A tyrosine on a β-strand sits at the centre of this site, surrounded by the heavy-chain loops of an antibody Fv. It belongs to the target, a PqqD family protein from Nocardiaceae.

Target sequence: MQLRSQDLAVSQLDDETVLLDLRKSSYISIKGSGVELVRLLSDNRSETDLVSALVAKFDVGEAQAATDVRQFLDGMRDRGLLDE

Starting binder: VH: QVQLQESGPGLVKPSETLSLTCTVSGGSITGGVLGWGWIRQPPGKGLEWIGSIHFNGIPQYNPSLKSRVTISVDTSKNQFSLKMNSMTAADTAVYYCARMKKEDSDEPIYELSLSFDYWGQGTLVTVSS VL: QSALTQPPSVSGAPGQRVAISCTGSSANIGAGNAVHWYQQLPRTAPKLLIYGNDKRPSGVPDRFSGSQSGTSASLVITGLQPEDEADYFCQSWDDSGLEDVFGTGTKVTVL

Predicted structure:
Amino acid sequence: MQLRSQDLAVSQLDDETVLLDLRKSSYISIKGSGVELVRLLSDNRSETDLVSALVAKFDVGEAQAATDVRQFLDGMRDRGLLDE
Amino acid sequence: QVQLQESGPGLVKPSETLSLTCTVSGGSITGGVLGWGWIRQPPGKGLEWIGSIHFNGIPQYNPSLKSRVTISVDTSKNQFSLKMNSMTAADTAVYYCARMKKEDSDEPIYELSLSFDYWGQGTLVTVSS
Amino acid sequence: QSALTQPPSVSGAPGQRVAISCTGSSANIGAGNAVHWYQQLPRTAPKLLIYGNDKRPSGVPDRFSGSQSGTSASLVITGLQPEDEADYFCQSWDDSGLEDVFGTGTKVTVL
């Protein structure tokens, strides 16, 4: 899975990543560990890749990282922001 | 408090180019998650969106006007501009510049609803026949 | 260009309730795109009145409320006052046209 390649612009602003969805003319603000996940999703990644990256970068257990990644990916899918 | 002011000619000849500038005061045109729009209103009629330019410099335009509209930002002057080519009598309207509203949230992912929260006072542009 | 349809006018006496409909399509309001409302007093610029279907900016009285259902939205004014006499416009994004669309406008008259 990766970020949608079309009609989506990514910008880093302070502590957050902002996506411009040109299909919806809307801004999607992403904070916290989601900032790293968006960065990784510039390339094709598995859910396991994302979980391992959070465990490696943040002081978080694997179970909590898996929960956070699933919630993040569900939020992204609900908004049509992933190519899978 | 953010304020917006339109400036430009009030009279344009048919086939000529309209050039309007919106000056932003009381806040920066950059450094936030904001957008900037142009909306017009023919006398006695409703509102028509002309286009917007987003914080990252990407514009979006009304499809019926897209071929003759350009919106741009001059960050050094804290301004954004409208150029509209090939003006006709049908383009006679009050032209407004407006800011697209920013919302803040503590949610890890949230969608910013884009509405026009601050408007300039408007400038009448008449296209002589 | 697509437009959101509003009644041309509504009226009410001071203290009464008026409602303004905003009818869209599956490409805009029905696509889940938020509805915003603007008040335009005579010879003035529009002012944001309701955003995100039902939220009020600071300084807008709670007698103004918005709602959305299906492909339509509604602005309700309770306790109607003389200063509410204005034109009212709804607005939403249209997915099919990739454009912001405004409603046709409603004149509110206070009797």

Every structure and binding verdict here comes from prediction, not measurement. Binder residues are marked heavy or light and numbered sequentially along each chain, not by an antibody scheme.

The tyrosine is target Y27. Heavy CDR3 runs along its strand, making backbone hydrogen bonds to target Y27, S29 and K31, and reaches a neighbouring helix. The light chain meets the loop at target R23 and K24. Each trial alters the working design, the best so far.

## Trial 1

Does heavy L34P/G35L/F55M/L114P give better predicted affinity than the starting design has? No, about equal, so the set is dropped.

Proline at heavy 34 loses the backbone bond to target Y27, and heavy L35 finds no steady partner. Heavy M55 keeps only target L13 from the phenylalanine's patch, while heavy P114 meets target S25 instead of S26 and Y27. The contacts do not explain why these losses cost so little.

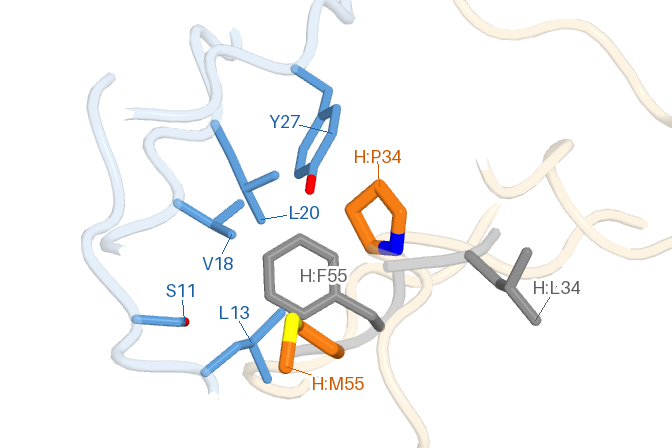
Heavy F55M and L34P near target L13, V18 and Y27, with old side chains gray, new ones orange and target residues blue. Throughout, dashed lines are the polar contacts of just the one model drawn; only those that persist from model to model count as bonds in the text.

## Trial 2

What does heavy I109Y do to predicted affinity? Nothing meaningful, and isoleucine stays.

This CDR3 isoleucine rests against target F72 and R79 on the helix. Tyrosine keeps target F72 but exchanges R79 for I30 and G34, plausibly an even trade.

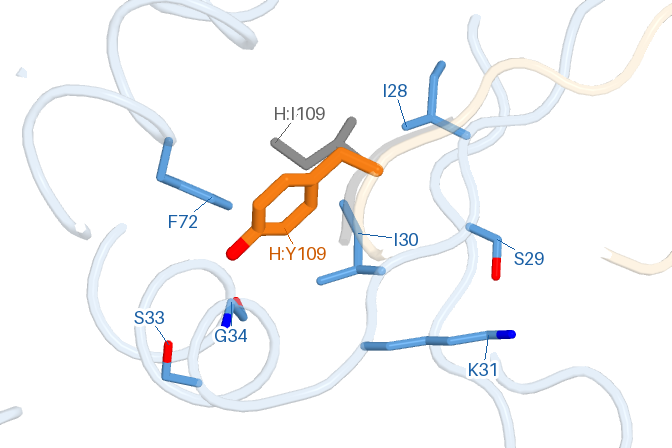
Heavy I109Y beside target I30, G34 and F72.

## Trial 3

Is the heavy P108Y variant expected to bind worse? Yes, worse, so proline remains.

The backbone bond to target K31 survives, and tyrosine adds hydrogen bonds to target S33 and G34 and contact with F72. However, heavy E111 lets go of target S26. Proline may hold CDR3 in a shape worth more than the added contacts.

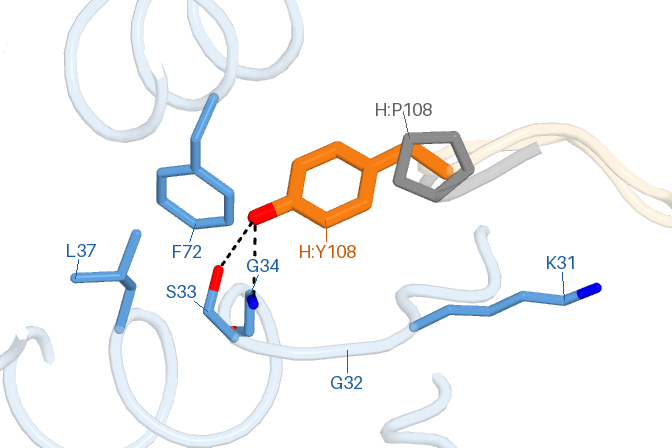
Heavy P108Y with target K31, S33, G34 and F72.

## Trial 4

Would heavy Y110I bind better or worse than the working design? Neither: it is predicted to bind about the same, and is not kept.

Both residues bond to target S29 backbone to backbone, an interaction that needs no aromatic ring.

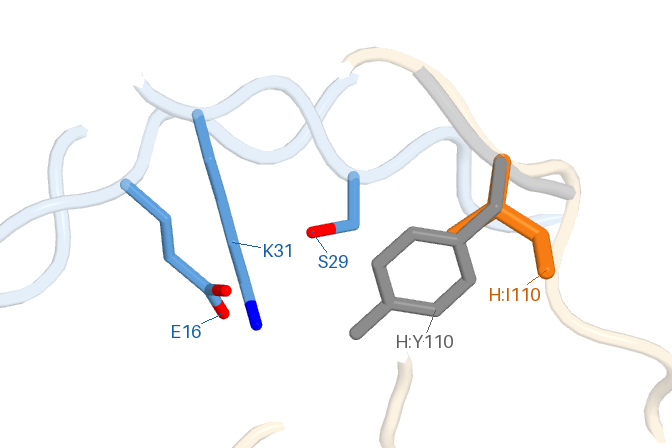
Heavy Y110I near target E16, S29 and K31.

## Trial 5

Does heavy G35E improve on the working design's affinity? No, predicted affinity is poorer, and glycine stays.

Either residue at this CDR1 position only grazes target Y27. With glutamate, though, heavy L34 loses its backbone bond to that tyrosine, and heavy E111 leaves target S26. A charge with no partner on the target may unsettle the nearby loops.

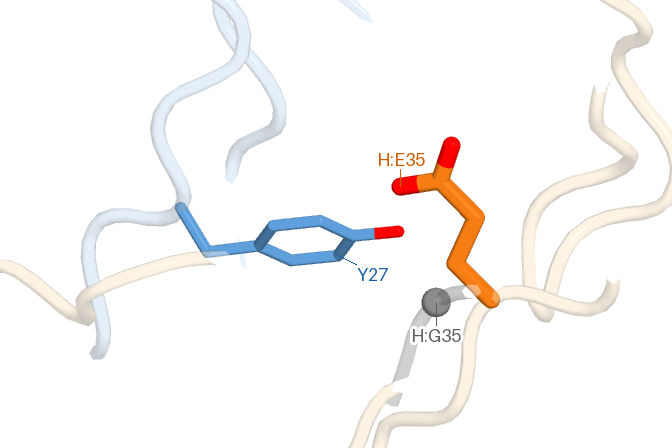
Heavy G35E beside target Y27.

## Trial 6

What does heavy G35P/S105D/Y110P with light D95P do to affinity? It lowers predicted affinity sharply, and the set is discarded.

The variant cannot be placed reliably, so its contacts are unknown. Beforehand, heavy G35 brushes target Y27, heavy S105 bonds to target K31, heavy Y110 pairs with target S29, and light D95 forms a salt bridge with target K24. Proline lacks a backbone NH and could disrupt strand pairing, but no single substitution can be blamed.

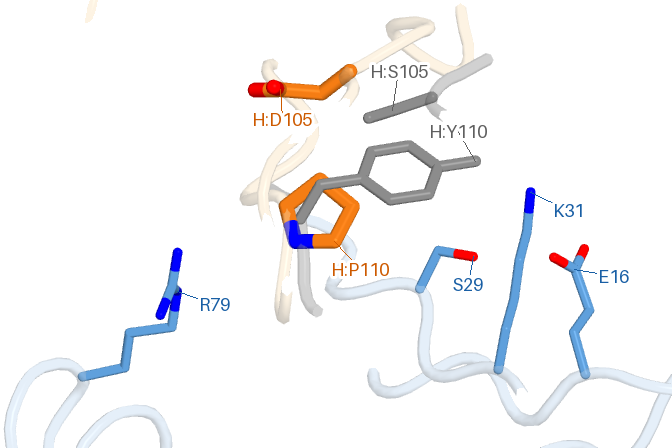
Heavy Y110P and S105D with target E16, S29 and K31.

## Trial 7

Is heavy G35H/F55V/Y110W with light D95E going to bind worse? Yes, far worse by prediction, so the working design stands.

Again no dependable pose emerges. Valine may cover less of heavy F55's patch around target V18 and Y27. The other substitutions add bulk near target Y27, S29 and K24, and the effects cannot be separated.

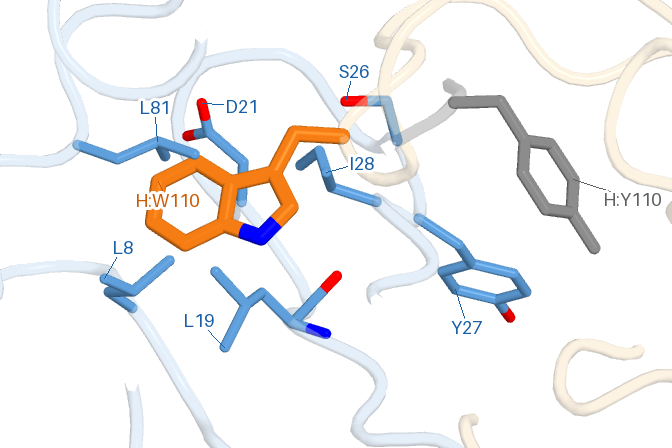
Heavy Y110W, with the variant laid onto the earlier design's pose, shown with target S26, Y27 and I28.

## Trial 8

Would heavy I109F bind better or worse than the working design? Better, the prediction says, and it is carried forward.

Phenylalanine keeps isoleucine's contacts with target F72 and R79 and adds I28, I30, G75 and M76. The ring appears to fill a largely hydrophobic pocket between strand and helix, outweighing the lost bond from heavy E111 to target S26. Tyrosine's hydroxyl may have prevented the same fit in trial 2.

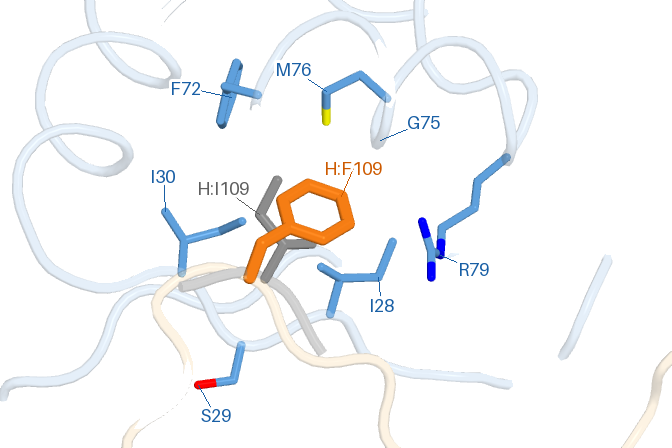
Heavy I109F among target I28, I30, F72, M76 and R79.

## Trial 9

Does heavy K102P give better affinity than the new working design has? No, computed affinity is about equal, and lysine stays.

This CDR3 lysine touches target L13 and forms a salt bridge with E16. Proline gives up both and leans on target Y27, while heavy E111 regains target S26. The salt bridge seems replaceable.

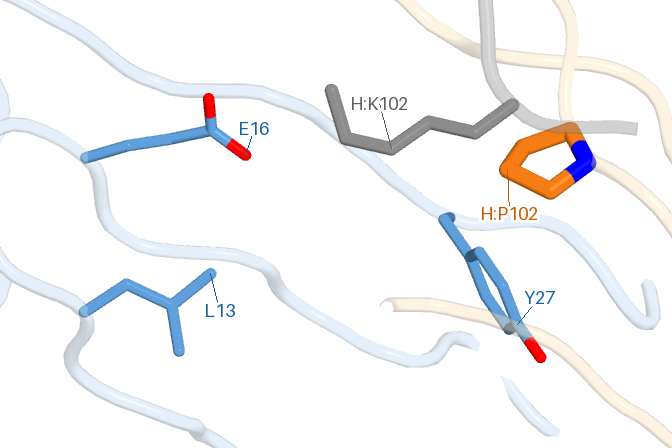
Heavy K102P near target L13, E16 and Y27.

## Trial 10

What does heavy F55Q/Q60N/F109Y/E111D do to predicted affinity? It lowers it greatly, and none of the set is kept.

Heavy Q55 retains only target L13, and the shorter heavy N60 loses the hydrogen bonds to target L22 and S25. Heavy Y109 loses target I28, F72 and M76, while heavy D111 keeps the salt bridge to target R79 but leaves I28. Hydrogen bonds to target Y27 also disappear. The damage may be cumulative across CDR2 and CDR3.

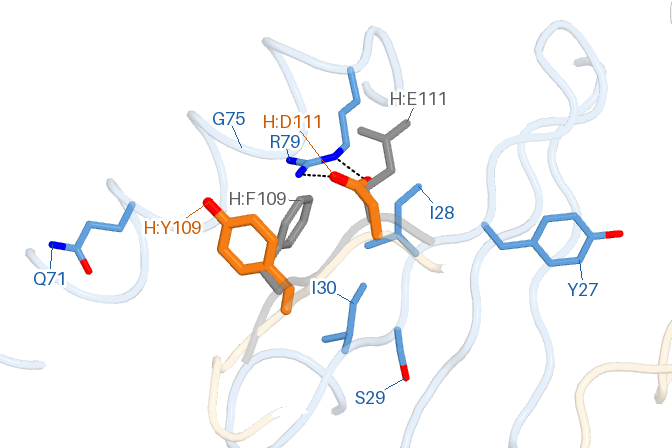
Heavy F109Y and E111D beside target I28, I30, G75 and R79.

## Trial 11

Is the heavy L112S variant going to bind worse? No, it is predicted to bind better, and it becomes the working design.

Like leucine, serine lies against target Y27 and pairs with its backbone. Elsewhere, heavy H54 moves from target Y27 to L22, heavy F55 gains target A9 and V10, and heavy L34 loses its bond to target Y27. A smaller side chain may let the loops settle differently, though these mixed changes do not clearly explain the gain.

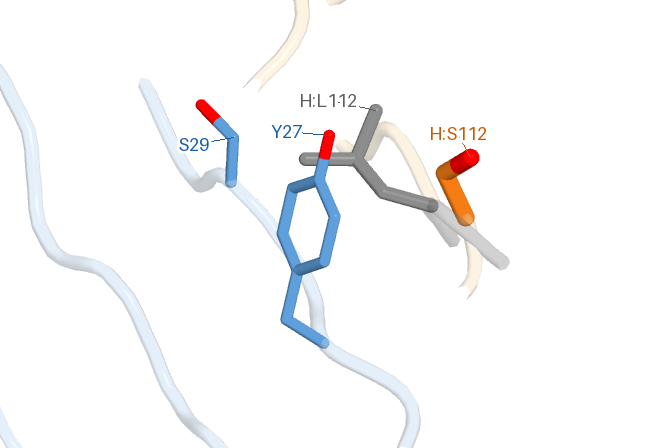
Heavy L112S with target Y27 and S29.

## Trial 12

Would heavy F109Y bind better or worse than the working design? Worse, as modelled, so phenylalanine stays.

Phenylalanine here touches target I28, I30 and R79, whereas tyrosine touches I30 and F72. The side chains differ only by a hydroxyl, which suggests that this pocket prefers a ring without a polar tip.

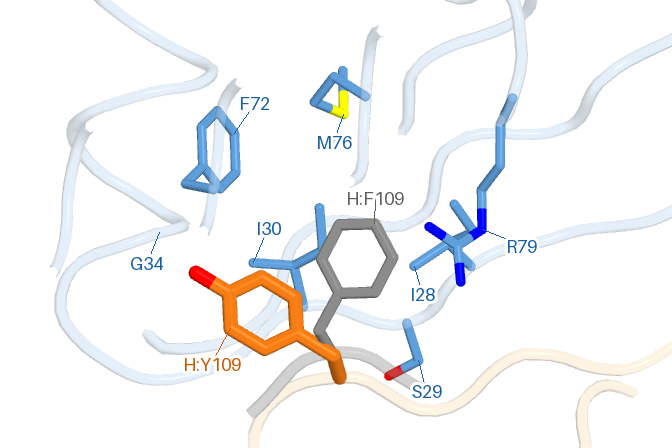
Heavy F109Y among target I28, I30, F72 and R79.

## Trial 13

Does heavy S112G give better predicted affinity? No, about equal, and serine is retained.

Glycine preserves the backbone bond to target Y27, although both it and heavy L114 stop resting against that residue. Together with trial 11, this suggests that the position needs backbone pairing and little bulk.

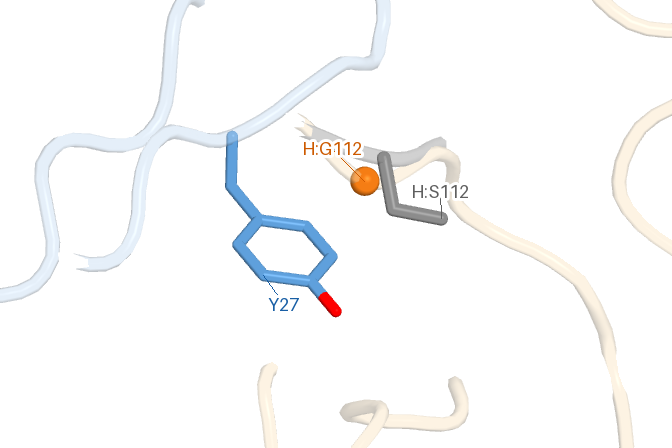
Heavy S112G beside target Y27.

## Trial 14

What does light W93K do to affinity? It causes a large predicted drop and is rejected.

This light CDR3 tryptophan covers target R23, K24 and S25 and bonds to the R23 backbone. Lysine bonds to the target K24 backbone instead and lies against only S25, while heavy H54 and Q60 lose target L22. Replacing a broad ring with a flexible positive side chain probably suits this already positive loop poorly.

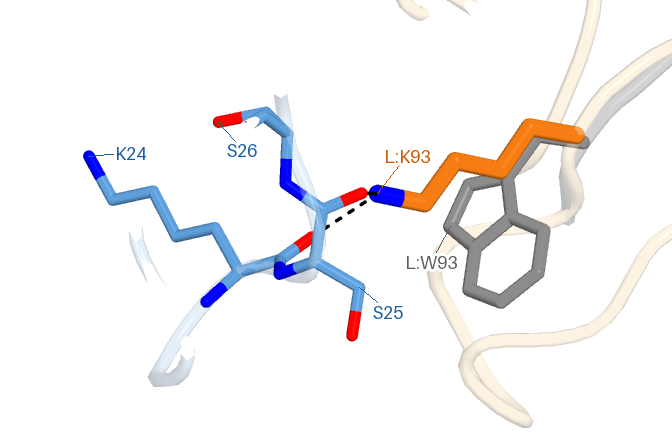
Light W93K near target K24, S25 and S26, with the old binder laid onto the new pose.

## Trial 15

Is heavy N56V/L114Q with light W93T/D95Q expected to bind worse? Yes, much worse, so the working design is unchanged.

Heavy V56 loses target A9, and heavy Q114 loses target L20 while still reaching S25 and Y27. Light T93 keeps only target S25, and neutral light Q95 gives up the salt bridge to target K24. A loosened hold on this loop would agree with trial 14, though no substitution is isolated here.

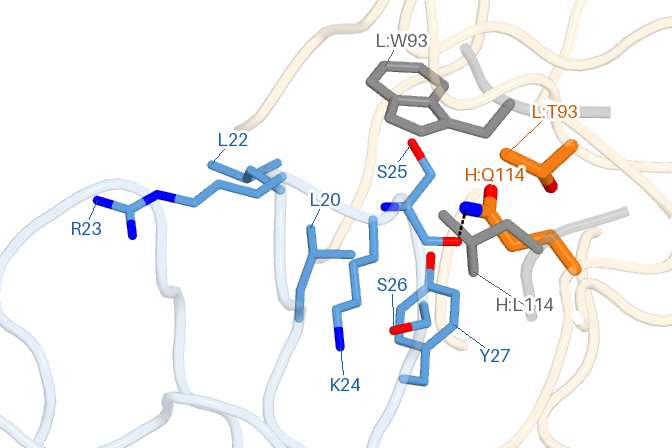
Heavy L114Q and light W93T with target L20, R23, K24, S25 and Y27.

## Trial 16

Would heavy K101L bind better or worse? Neither: predicted binding is about the same, and lysine stays.

Both side chains merely skim target Y27, so this CDR3 position probably adds little to the interface.

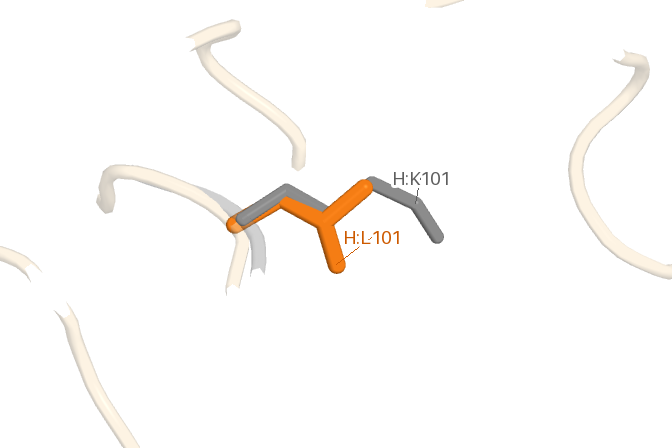
Heavy K101L, with no target residue close enough to draw.

## Trial 17

Does heavy K102P/F109I/Y110H/S113N give better affinity than the working design has? Yes, predicted affinity is better, and the whole set is kept.

Heavy P102 gives up target V18 and the E16 salt bridge but stays against Y27. Heavy I109 loses target I28, keeps I30 and R79, and gains F72, G75 and M76. Heavy H110 preserves the pairing with target S29. Heavy N113 bonds to the backbone of target K24, where serine made only glancing contact nearby. Heavy L34 also recovers its bond to target Y27. The credit belongs to the combination.

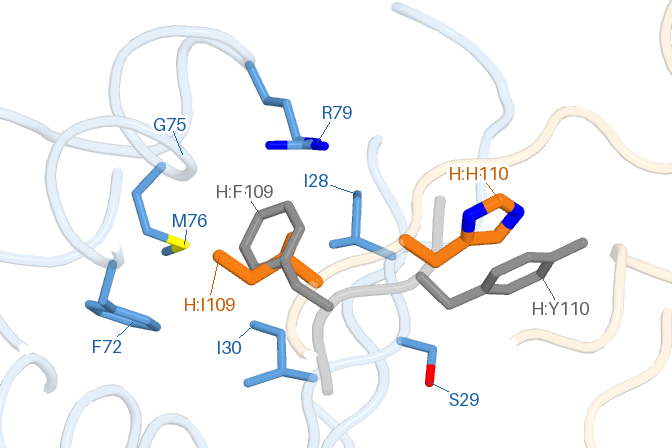
Heavy F109I and Y110H beside target S29, I30, F72, M76 and R79.

## What the target wants

The best design comes from trial 17 and is predicted to bind far better than the start. It carries heavy K102P/Y110H/L112S/S113N, with heavy 109 back at its original isoleucine.

Final binder: VH: QVQLQESGPGLVKPSETLSLTCTVSGGSITGGVLGWGWIRQPPGKGLEWIGSIHFNGIPQYNPSLKSRVTISVDTSKNQFSLKMNSMTAADTAVYYCARMKPEDSDEPIHESNLSFDYWGQGTLVTVSS VL: QSALTQPPSVSGAPGQRVAISCTGSSANIGAGNAVHWYQQLPRTAPKLLIYGNDKRPSGVPDRFSGSQSGTSASLVITGLQPEDEADYFCQSWDDSGLEDVFGTGTKVTVL

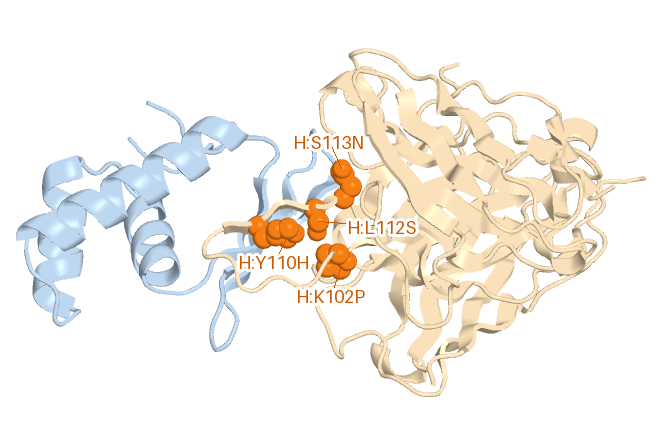
The whole final complex, with the target pale blue, the binder pale orange and side chains that differ from the start as orange spheres.

The predictions favor a heavy CDR3 that pairs its backbone with target K31, S29 and Y27 through heavy 108, 110 and 112. Proline does better than tyrosine at heavy 108, heavy 110 accepts tyrosine, isoleucine or histidine, and heavy 112 does best small. At heavy 109 they favor a nonpolar side chain between strand and helix: phenylalanine wins as a single substitution, while isoleucine serves in the final combination.

Around target V18, L20, L22 and Y27, the best design keeps hydrophobic heavy V33, F55 and I58, with hydrogen bonds from heavy H54 and Q60, although none is tested alone. At target R23 to S25, the predictions favor the broad ring of light W93, accompanied in the best design by acidic light D95 and hydrogen-bonding heavy N113.

They disfavor lysine at light 93, glutamate at heavy 35 and tyrosine in place of phenylalanine at heavy 109. Proline or tryptophan at heavy 110 and replacements of light D95 also deserve caution, though they appear only within combinations that fare badly.